Side-chain changes in a minibinder against a bacterial EthD family reductase

The target is a bacterial EthD family reductase with the sequence: MSGGKDMFKVSVMYPNVDGARFDYDYYRTSHMNLVREHLGEFGLVKTEVEKGVSGGGEAPAPYIGIGTLYFDSADGYDRGIVRWGSVLRADIPNFTNVSPIRQISEILG

The starting minibinder has the sequence: LYYFVVYLKLTREEKQLLQRVLLEQNPAARAAYDRFLRRARAAMEEHGHDETEEELRMEVAENVADTFLIEQPAAAREFFEDFLRRYIQ

Predicted starting complex, target first:
């Protein structure tokens, strides 16, 4: 059951490549605090952090980590990134050596 | 991420020069810049401006350069090593 308001999410996915390192404690605390401090004014309503477990069965997890940012608009992330993207991206080396992939999605229920 | 980390250690002026050179030399980066600038302008007009046009252009250029250095490591290596040789030594 979808809610009565449009919701969007940004999935930030860190591929599980050879040599990948990921500091989950830093990411879920320090980095997400930084994200909330800068993107809150652009409609960010929630963050989640996931640690990759598997791709199902014996398959390795395709992503070692996923950060999910929930927004109340389709363009809030982009507006925030124009203003604060350099600050947020500069923090990436503090928790990982992996380049992320991202997708903005509308939540359909 | 190695060349992005090296880029972060550049001075403000050096980063801005790198951004300008990238947009001049790389058609895909220039296209990404033009697309993102259009979207950013439209979003800012809808939600109100708190930046000048020059500030917006600078921020979009930095976003495009950061994304290139992060997401295209082989191309970033080639570009950044050439940039350092030509403009920083």
């Amino acid at each position: 059951m979808s809610g009565g308001k449009d919701m969007f999410k940004v999935s930030v996915m860190y591929p599980n490549v050879d040599g990948a390192r990921f500091d989950y404690d830093y990411y879920r605390t320090s980095h997400m605090n930084l994200v909330r401090e800068h993107l809150g004014e652009f409609g960010l309503v929630k963050t989640e952090v996931e640690k990759g477990v598997s791709g199902g069965g014996e398959a390795p997890a395709p992503y070692i980590g996923i950060g999910t940012l929930y927004f109340d608009s389709a363009d809030g992330y982009d507006r925030g990134i124009v203003r604060w993207g350099s600050v947020l991206r500069a923090d990436i080396p503090n928790f990982t050596n992996v380049s992320p992939i991202r997708q903005i999605s509308e939540i359909l229920g | 991420l190695y060349y992005f980390v090296v880029y972060l250690k550049l001075t403000r002026e050096e980063k801005q020069l790198l951004q300008r050179v990238l947009l001049e030399q790389n058609p895909a980066a220039r296209a990404a810049y033009d697309r993102f600038l259009r979207r950013a302008r439209a979003a800012m007009e809808e939600h109100g401006h708190d930046e000048t046009e020059e500030e917006l252009r600078m921020e979009v250029a930095e976003n495009v350069a950061d994304t290139f250095l992060i997401e295209q490591p082989a191309a970033a290596r080639e570009f950044f090593e050439d940039f350092l040789r030509r403009y920083i030594q």

All structures here are computed, and each verdict on binding is a prediction from the modelled interface, not a measurement.

1. The E51I change is predicted to hurt binding severely relative to the starting design. Glu51 lies in a binder loop and only grazes target Val82 and Arg83, yet with isoleucine there the binder cannot be placed reliably on the target. Such marginal contacts do not explain so large a loss. The starting design remains the best design so far.

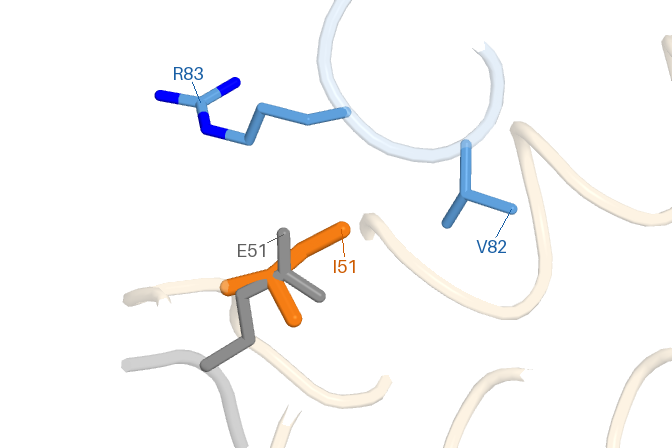
E51I near target Val82 and Arg83, with the old side chain in gray, the new one in orange and target residues in blue. In every panel, a dashed line is a polar contact in that particular model; the text counts only contacts that most of the models share.

2. Against the target, F36N makes for a much worse predicted binder. Phe36, in binder helix 3, rests against target Asp78 and Val82, whereas the mutant has no dependable bound model. A small polar amide is presumably a poor cover for the nonpolar side chain of Val82. Phenylalanine stays.

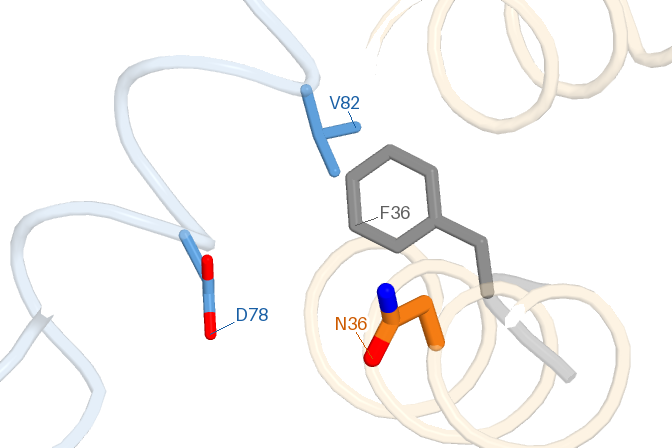
F36N with target Asp78 and Val82.

3. The I70V mutant is probably a far worse binder, according to the prediction. Ile70, in binder helix 4, lies against target Arg89 and Ser99 and makes a backbone hydrogen bond to the latter. Valine is only one carbon smaller, but the mutant's position on the target becomes uncertain. The extra reach of isoleucine may be needed to seat this part of the helix, and the change is dropped.

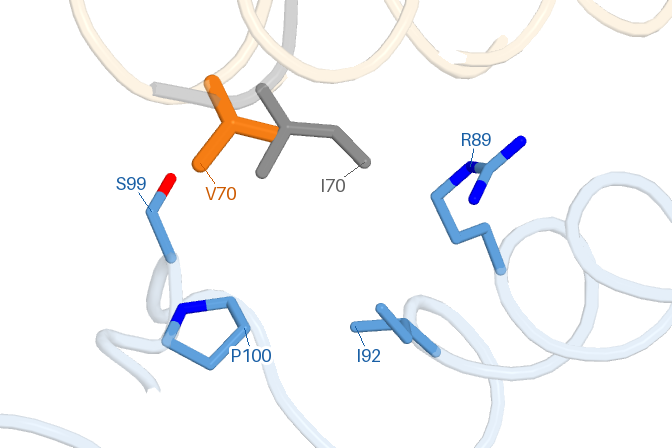
I70V, superimposed on the earlier design's pose, with target Arg89, Ile92, Ser99 and Pro100.

4. If A43Y is made, the binder is expected to bind the target much worse. Ala43, in binder helix 3, sits against target Arg79, and no convincing complex emerges with tyrosine in its place. Where a methyl group already reaches the target, there is plausibly too little room for an aromatic ring. Alanine is retained.

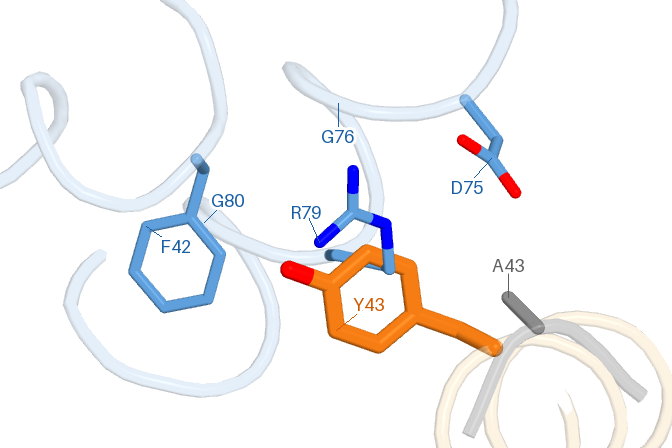
A43Y, overlaid on the earlier design's pose, with target Phe42, Asp75, Gly76, Arg79 and Gly80.

5. The E59L change greatly helps predicted binding. Glu59, in binder helix 4, contacts target Val82, while leucine contacts both Val82 and Arg83. Nearby, binder Glu51 gains a salt bridge to Arg83 and binder Asn63 a hydrogen bond to the Val82 backbone, although binder Phe36 loses contact with target Asp78. The likely reason for the gain is that leucine covers a nonpolar surface without the cost of stripping water from a carboxylate. This mutant becomes the best design so far.

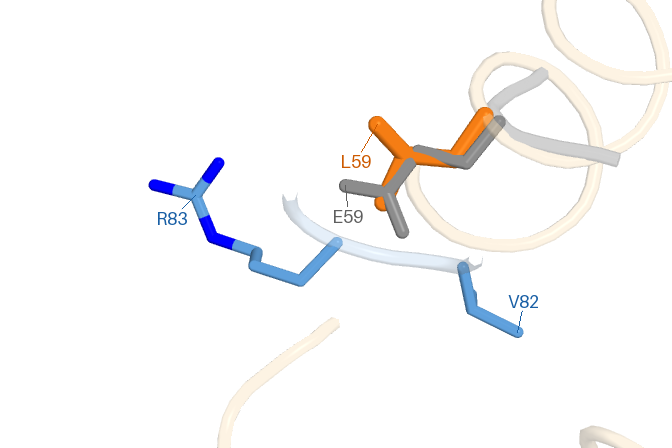
E59L with target Val82 and Arg83.

6. R39Y makes for an essentially unchanged binder in the prediction. Arg39, in binder helix 3, forms a salt bridge with target Asp78, whereas tyrosine leans on Asp78 and Val82. Binder His49 also comes to touch target Phe42, while binder Leu59 and Asn63 lose their packing against target Val82 and Ile81, respectively. The gains and losses appear to cancel, and Arg39 stays.

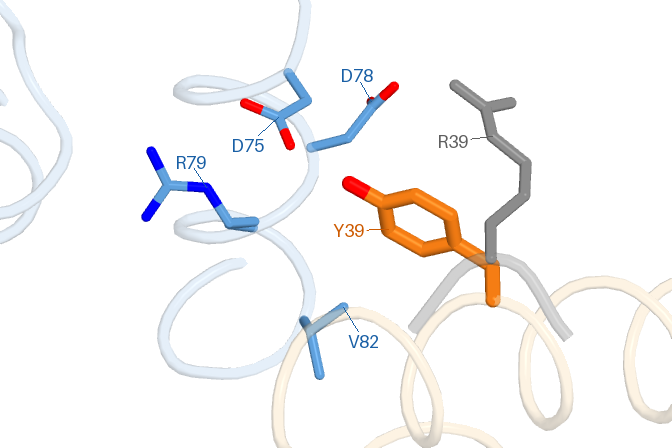
R39Y with target Asp75, Asp78, Arg79 and Val82.

7. For L59D, the prediction is a weaker binder. Binder Leu59 spans target Val82 and Arg83, but aspartate reaches only Val82, as glutamate does in the starting design. Both acids thus fare worse than leucine, which supports the inference that this position needs nonpolar bulk despite the arginine close by. Leucine is kept.

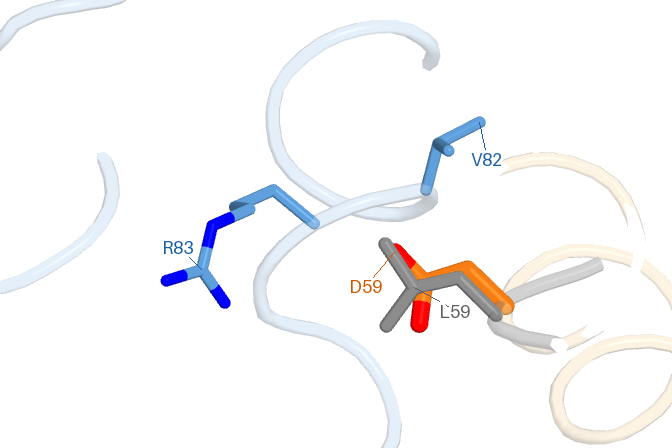
L59D with target Val82 and Arg83.

8. If L8Y is made, the binder is predicted to bind far worse. Leu8, in binder helix 1, meets target Ala90. Tyrosine keeps that contact, and binder Met44 even gains one with target Val82, so the contacts do not account for the loss. The larger ring and its hydroxyl may be hard to accommodate here. The change is not carried forward.

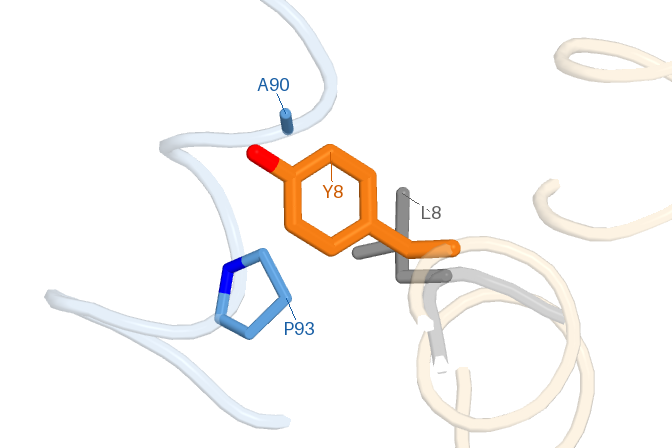
L8Y with target Ala90 and Pro93.

9. The D66E change helps binding in the model. Asp66, in binder helix 4, lies against target Arg89 and forms a salt bridge with it. Glutamate preserves both interactions and adds packing and a hydrogen bond to target Ser86, probably because its extra methylene carries the same charge further. Elsewhere, binder Leu1 gains a backbone hydrogen bond to target Ser99, binder Phe36 regains target Asp78, and binder Ile70 shifts its packing from target Ser99 to Pro100, while binder Asn63 no longer rests on target Ile81. D66E joins E59L in the best design so far.

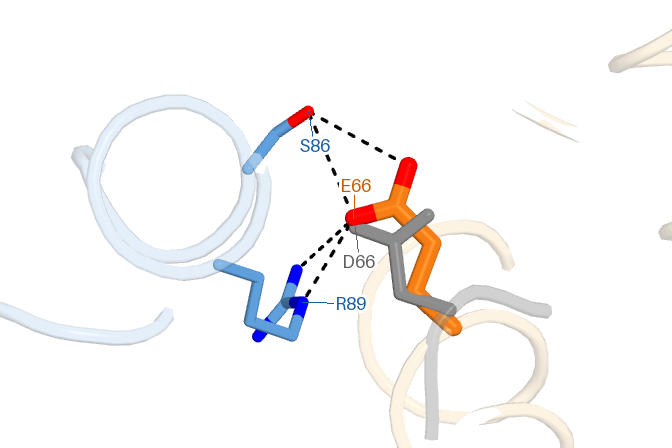
D66E with target Ser86 and Arg89.

10. On this background, E51I makes for a binder of about the same predicted strength. Binder Glu51 now has a salt bridge with target Arg83, which isoleucine merely brushes, so the bridge seems dispensable. The contrast with the first mutant shows that the effect of a change depends on the rest of the design. The interface with Leu59 and Glu66 may simply be harder to unsettle. This mutant is not adopted.

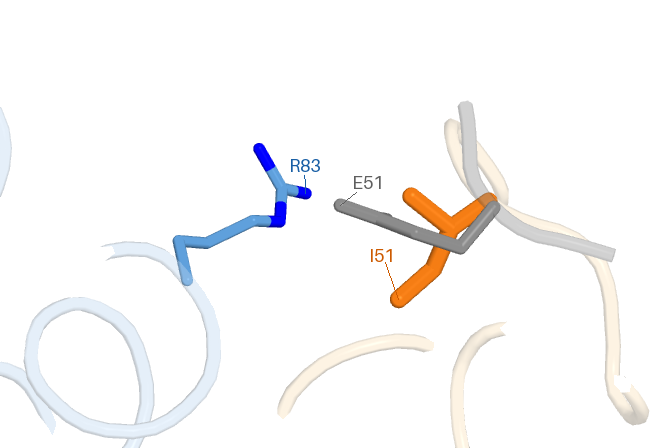
E51I with target Arg83.

11. H49D is probably a neutral change, by the computed ranking. His49, in a binder loop, has no persistent contact with the target. Aspartate forms a salt bridge with target Arg79, and binder His47 gains a hydrogen bond to the same arginine. Polar pairs at a protein surface compete with water, which may be why these bring no clear benefit. The best design so far is unchanged.

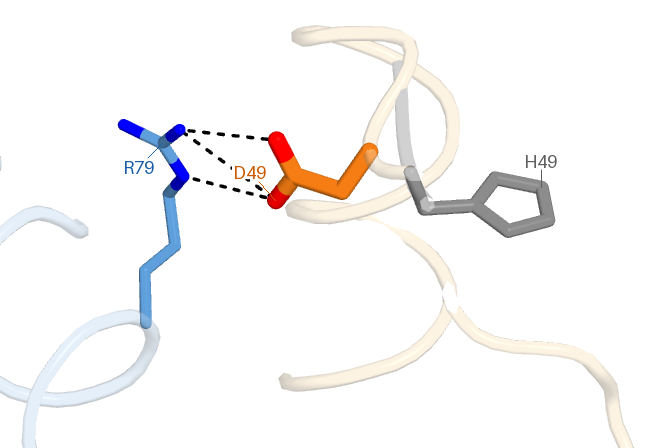
H49D with target Arg79.

12. If F36M is made, the binder is expected to bind about equally well. Binder Phe36 here touches target Asp78, Ile81 and Val82, and methionine keeps only Val82. Binder Ala40 and Asn63 gain packing against target Val82 and Ile81, respectively, while the binder loses hydrogen bonds from Leu1 and His47 and the contact between its Ile70 and target Pro100. Set beside F36N, though on a different background, this suggests that nonpolar cover for Val82 matters more than the ring itself. Phe36 stays.

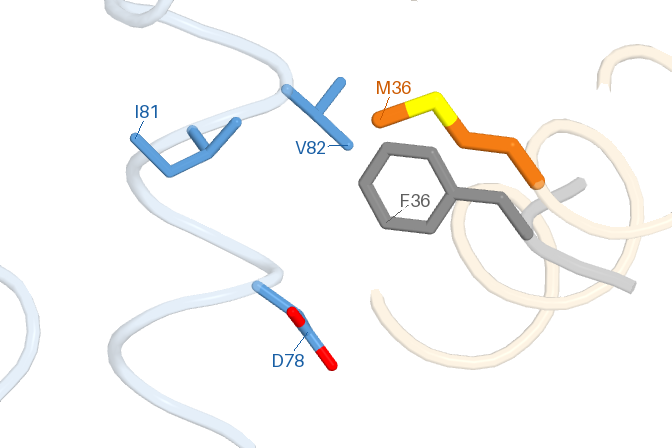
F36M with target Asp78, Ile81 and Val82.

13. Together, the H49D, E51I and F80M changes help predicted binding. Binder Asp49 again pairs with target Arg79, while binder Ile51 gives up the bridge to target Arg83. Position 80, in binder helix 5, has no lasting target contact as either phenylalanine or methionine. Binder Met44 gains contact with target Val82, and binder His47 a hydrogen bond to Arg79. H49D and E51I are each neutral alone and F80M is not tested alone, so no single change can be credited. All three are carried into the best design so far.

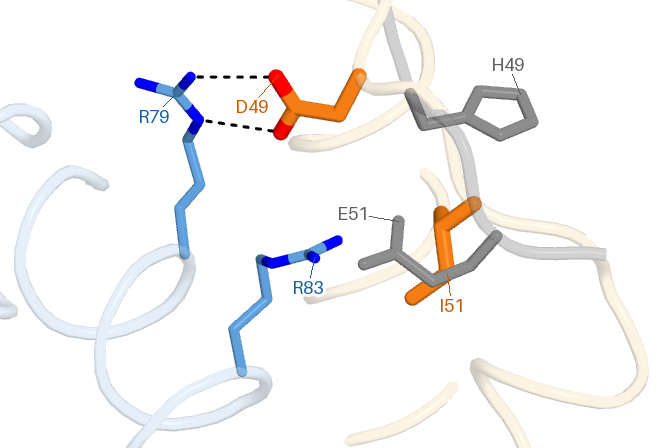
H49D and E51I with target Arg79 and Arg83.

14. Against the target, L59F, E62L and E66Q together make for a worse predicted binder. All three lie in binder helix 4. Phe59 touches target Arg83 as well as Val82, and Leu62 rests on target Ser86 as the glutamate does. Gln66 loses the hydrogen bond to Ser86 and replaces the salt bridge to target Arg89 with a hydrogen bond. Binder Phe36 gains contact with target Ile81, while binder His47 loses its hydrogen bond to target Arg79. Removing the charge at position 66 is a plausible cause, but it is not isolated, and none of the changes is kept.

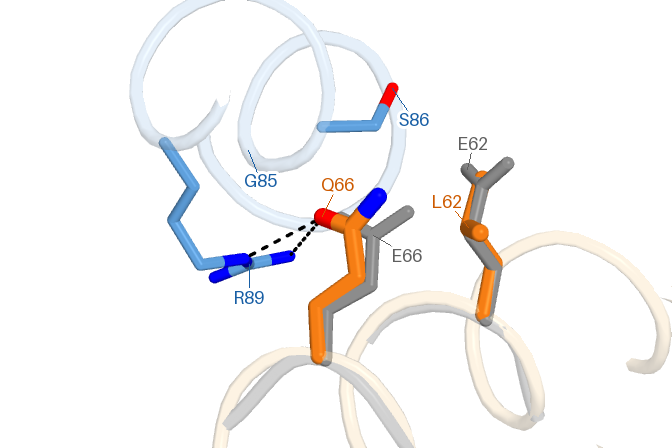
E66Q and E62L with target Gly85, Ser86 and Arg89.

15. For V5S, the prediction is a roughly neutral change. Val5, in binder helix 1, sits against target Pro93, which the smaller, polar serine scarcely reaches. This contact appears to contribute little, perhaps because binder Leu1 and Phe4 also cover the proline. Valine is retained.

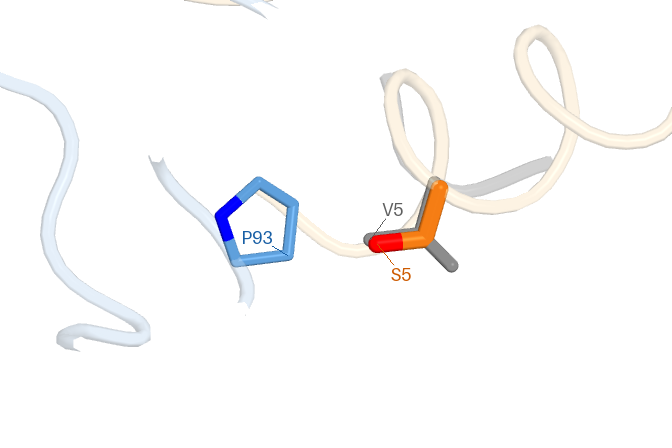
V5S with target Pro93.

16. If L1V, L8K and E71D are made together, the binder is expected to bind worse. At the binder's N terminus, Val1 keeps target Pro93 and Asn97 but loses Ile92 and the backbone hydrogen bond to Ser99. Binder Lys8 only skims target Ser86 and Ala90, where leucine rests on Ala90. Asp71, in binder helix 4, preserves the salt bridge to target Arg102. Elsewhere, binder Asn63 gains packing against target Ile81, binder His47 loses its hydrogen bond to target Arg79, and binder Pro73 leaves target Ser99. Thinner nonpolar packing may explain the loss, and the mutant is set aside.

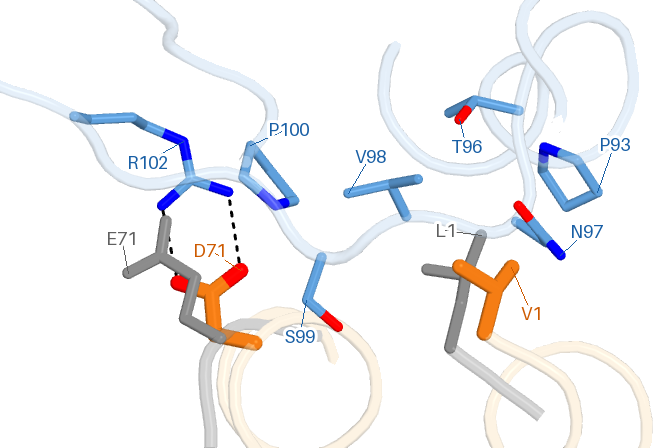
L1V and E71D with target Pro93, Thr96, Asn97, Val98, Ser99, Pro100 and Arg102.

17. The L1V change alone is about neutral for predicted binding. Valine loses leucine's contacts with target Ile92 and Pro93 but keeps Asn97 and the backbone hydrogen bond to Ser99, while binder Ile70 picks up Ile92. The preceding mutant's loss therefore probably involves L8K or E71D, singly or in combination with the other changes. Leu1 stays.

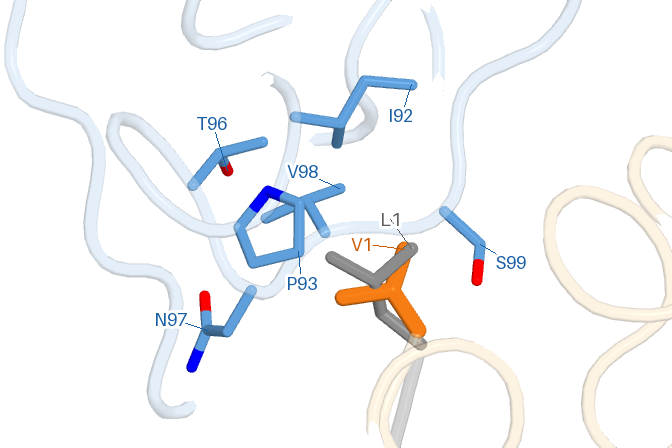
L1V with target Ile92, Pro93, Thr96, Asn97, Val98 and Ser99.

18. N63W makes for a worse binder in the model. Asn63, in binder helix 4, hydrogen bonds to target Arg89 and to the backbone of target Ile81 and Val82. Tryptophan lies across target Ile81, Gly85 and Arg89 and has a backbone hydrogen bond to Arg89, but the bonds to Ile81 and Val82 are gone. Added bulk apparently cannot replace a small amide matched to the target's main chain. Asparagine is kept.

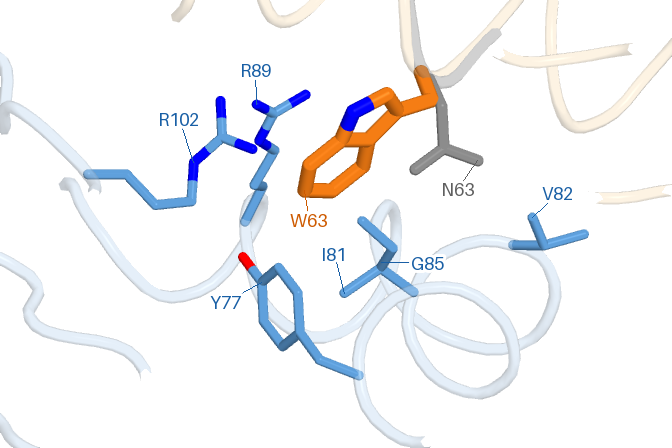
N63W with target Tyr77, Ile81, Val82, Gly85, Arg89 and Arg102.

19. F36L is probably a neutral change, according to the prediction. Leucine gives up phenylalanine's contact with target Asp78 but retains Val82. Binder Val60 also comes to touch Val82, while binder Asn63 loses its hydrogen bond to target Arg89. As with methionine, a sizeable nonpolar side chain seems sufficient at position 36, and the change is not adopted.

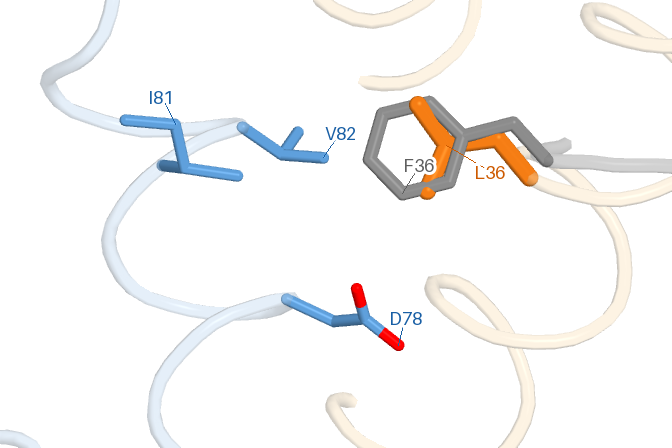
F36L with target Asp78, Ile81 and Val82.

The best design overall is mutant 13, which carries H49D, E51I, E59L, D66E and F80M and is predicted to bind far better than the starting design. Its sequence is: LYYFVVYLKLTREEKQLLQRVLLEQNPAARAAYDRFLRRARAAMEEHGDDITEEELRMLVAENVAETFLIEQPAAAREFMEDFLRRYIQ

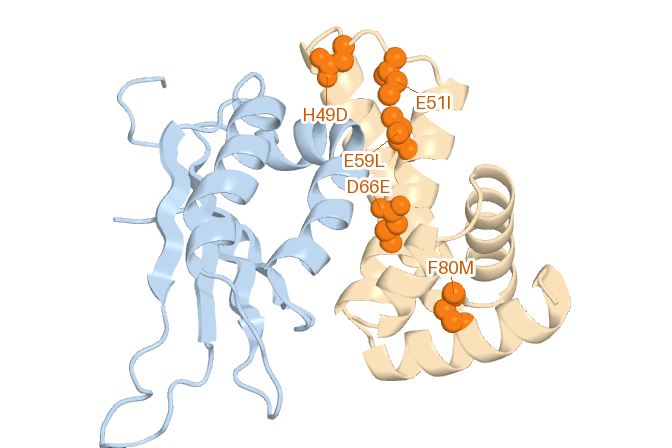
The whole final complex, with the target in pale blue, the binder in pale orange and the side chains that differ from the start as orange spheres.

Against this target, the predictions favor nonpolar cover around target Val82 and well-placed polar groups around target Ser86 and Arg89. The cover comes from leucine at binder position 59 and a sizeable hydrophobic residue at position 36, where phenylalanine, methionine and leucine all serve. The polar groups are binder Glu66, long enough to engage both Ser86 and Arg89, and binder Asn63, which bonds to the target backbone. Around these, the predictions favor close steric fit, with binder Ala43 against target Arg79, binder Leu8 against target Ala90, and binder Ile70 against target Arg89 and Pro100.

The predictions disfavor an acid at binder position 59, asparagine at 36, tyrosine at 8 or 43, tryptophan at 63 and valine at 70. They are more tolerant at positions 1, 5 and 39. Once Leu59 and Glu66 are in place, adding a salt bridge at position 49 or removing one at 51 makes little predicted difference alone, although the two changes are favored in combination with F80M.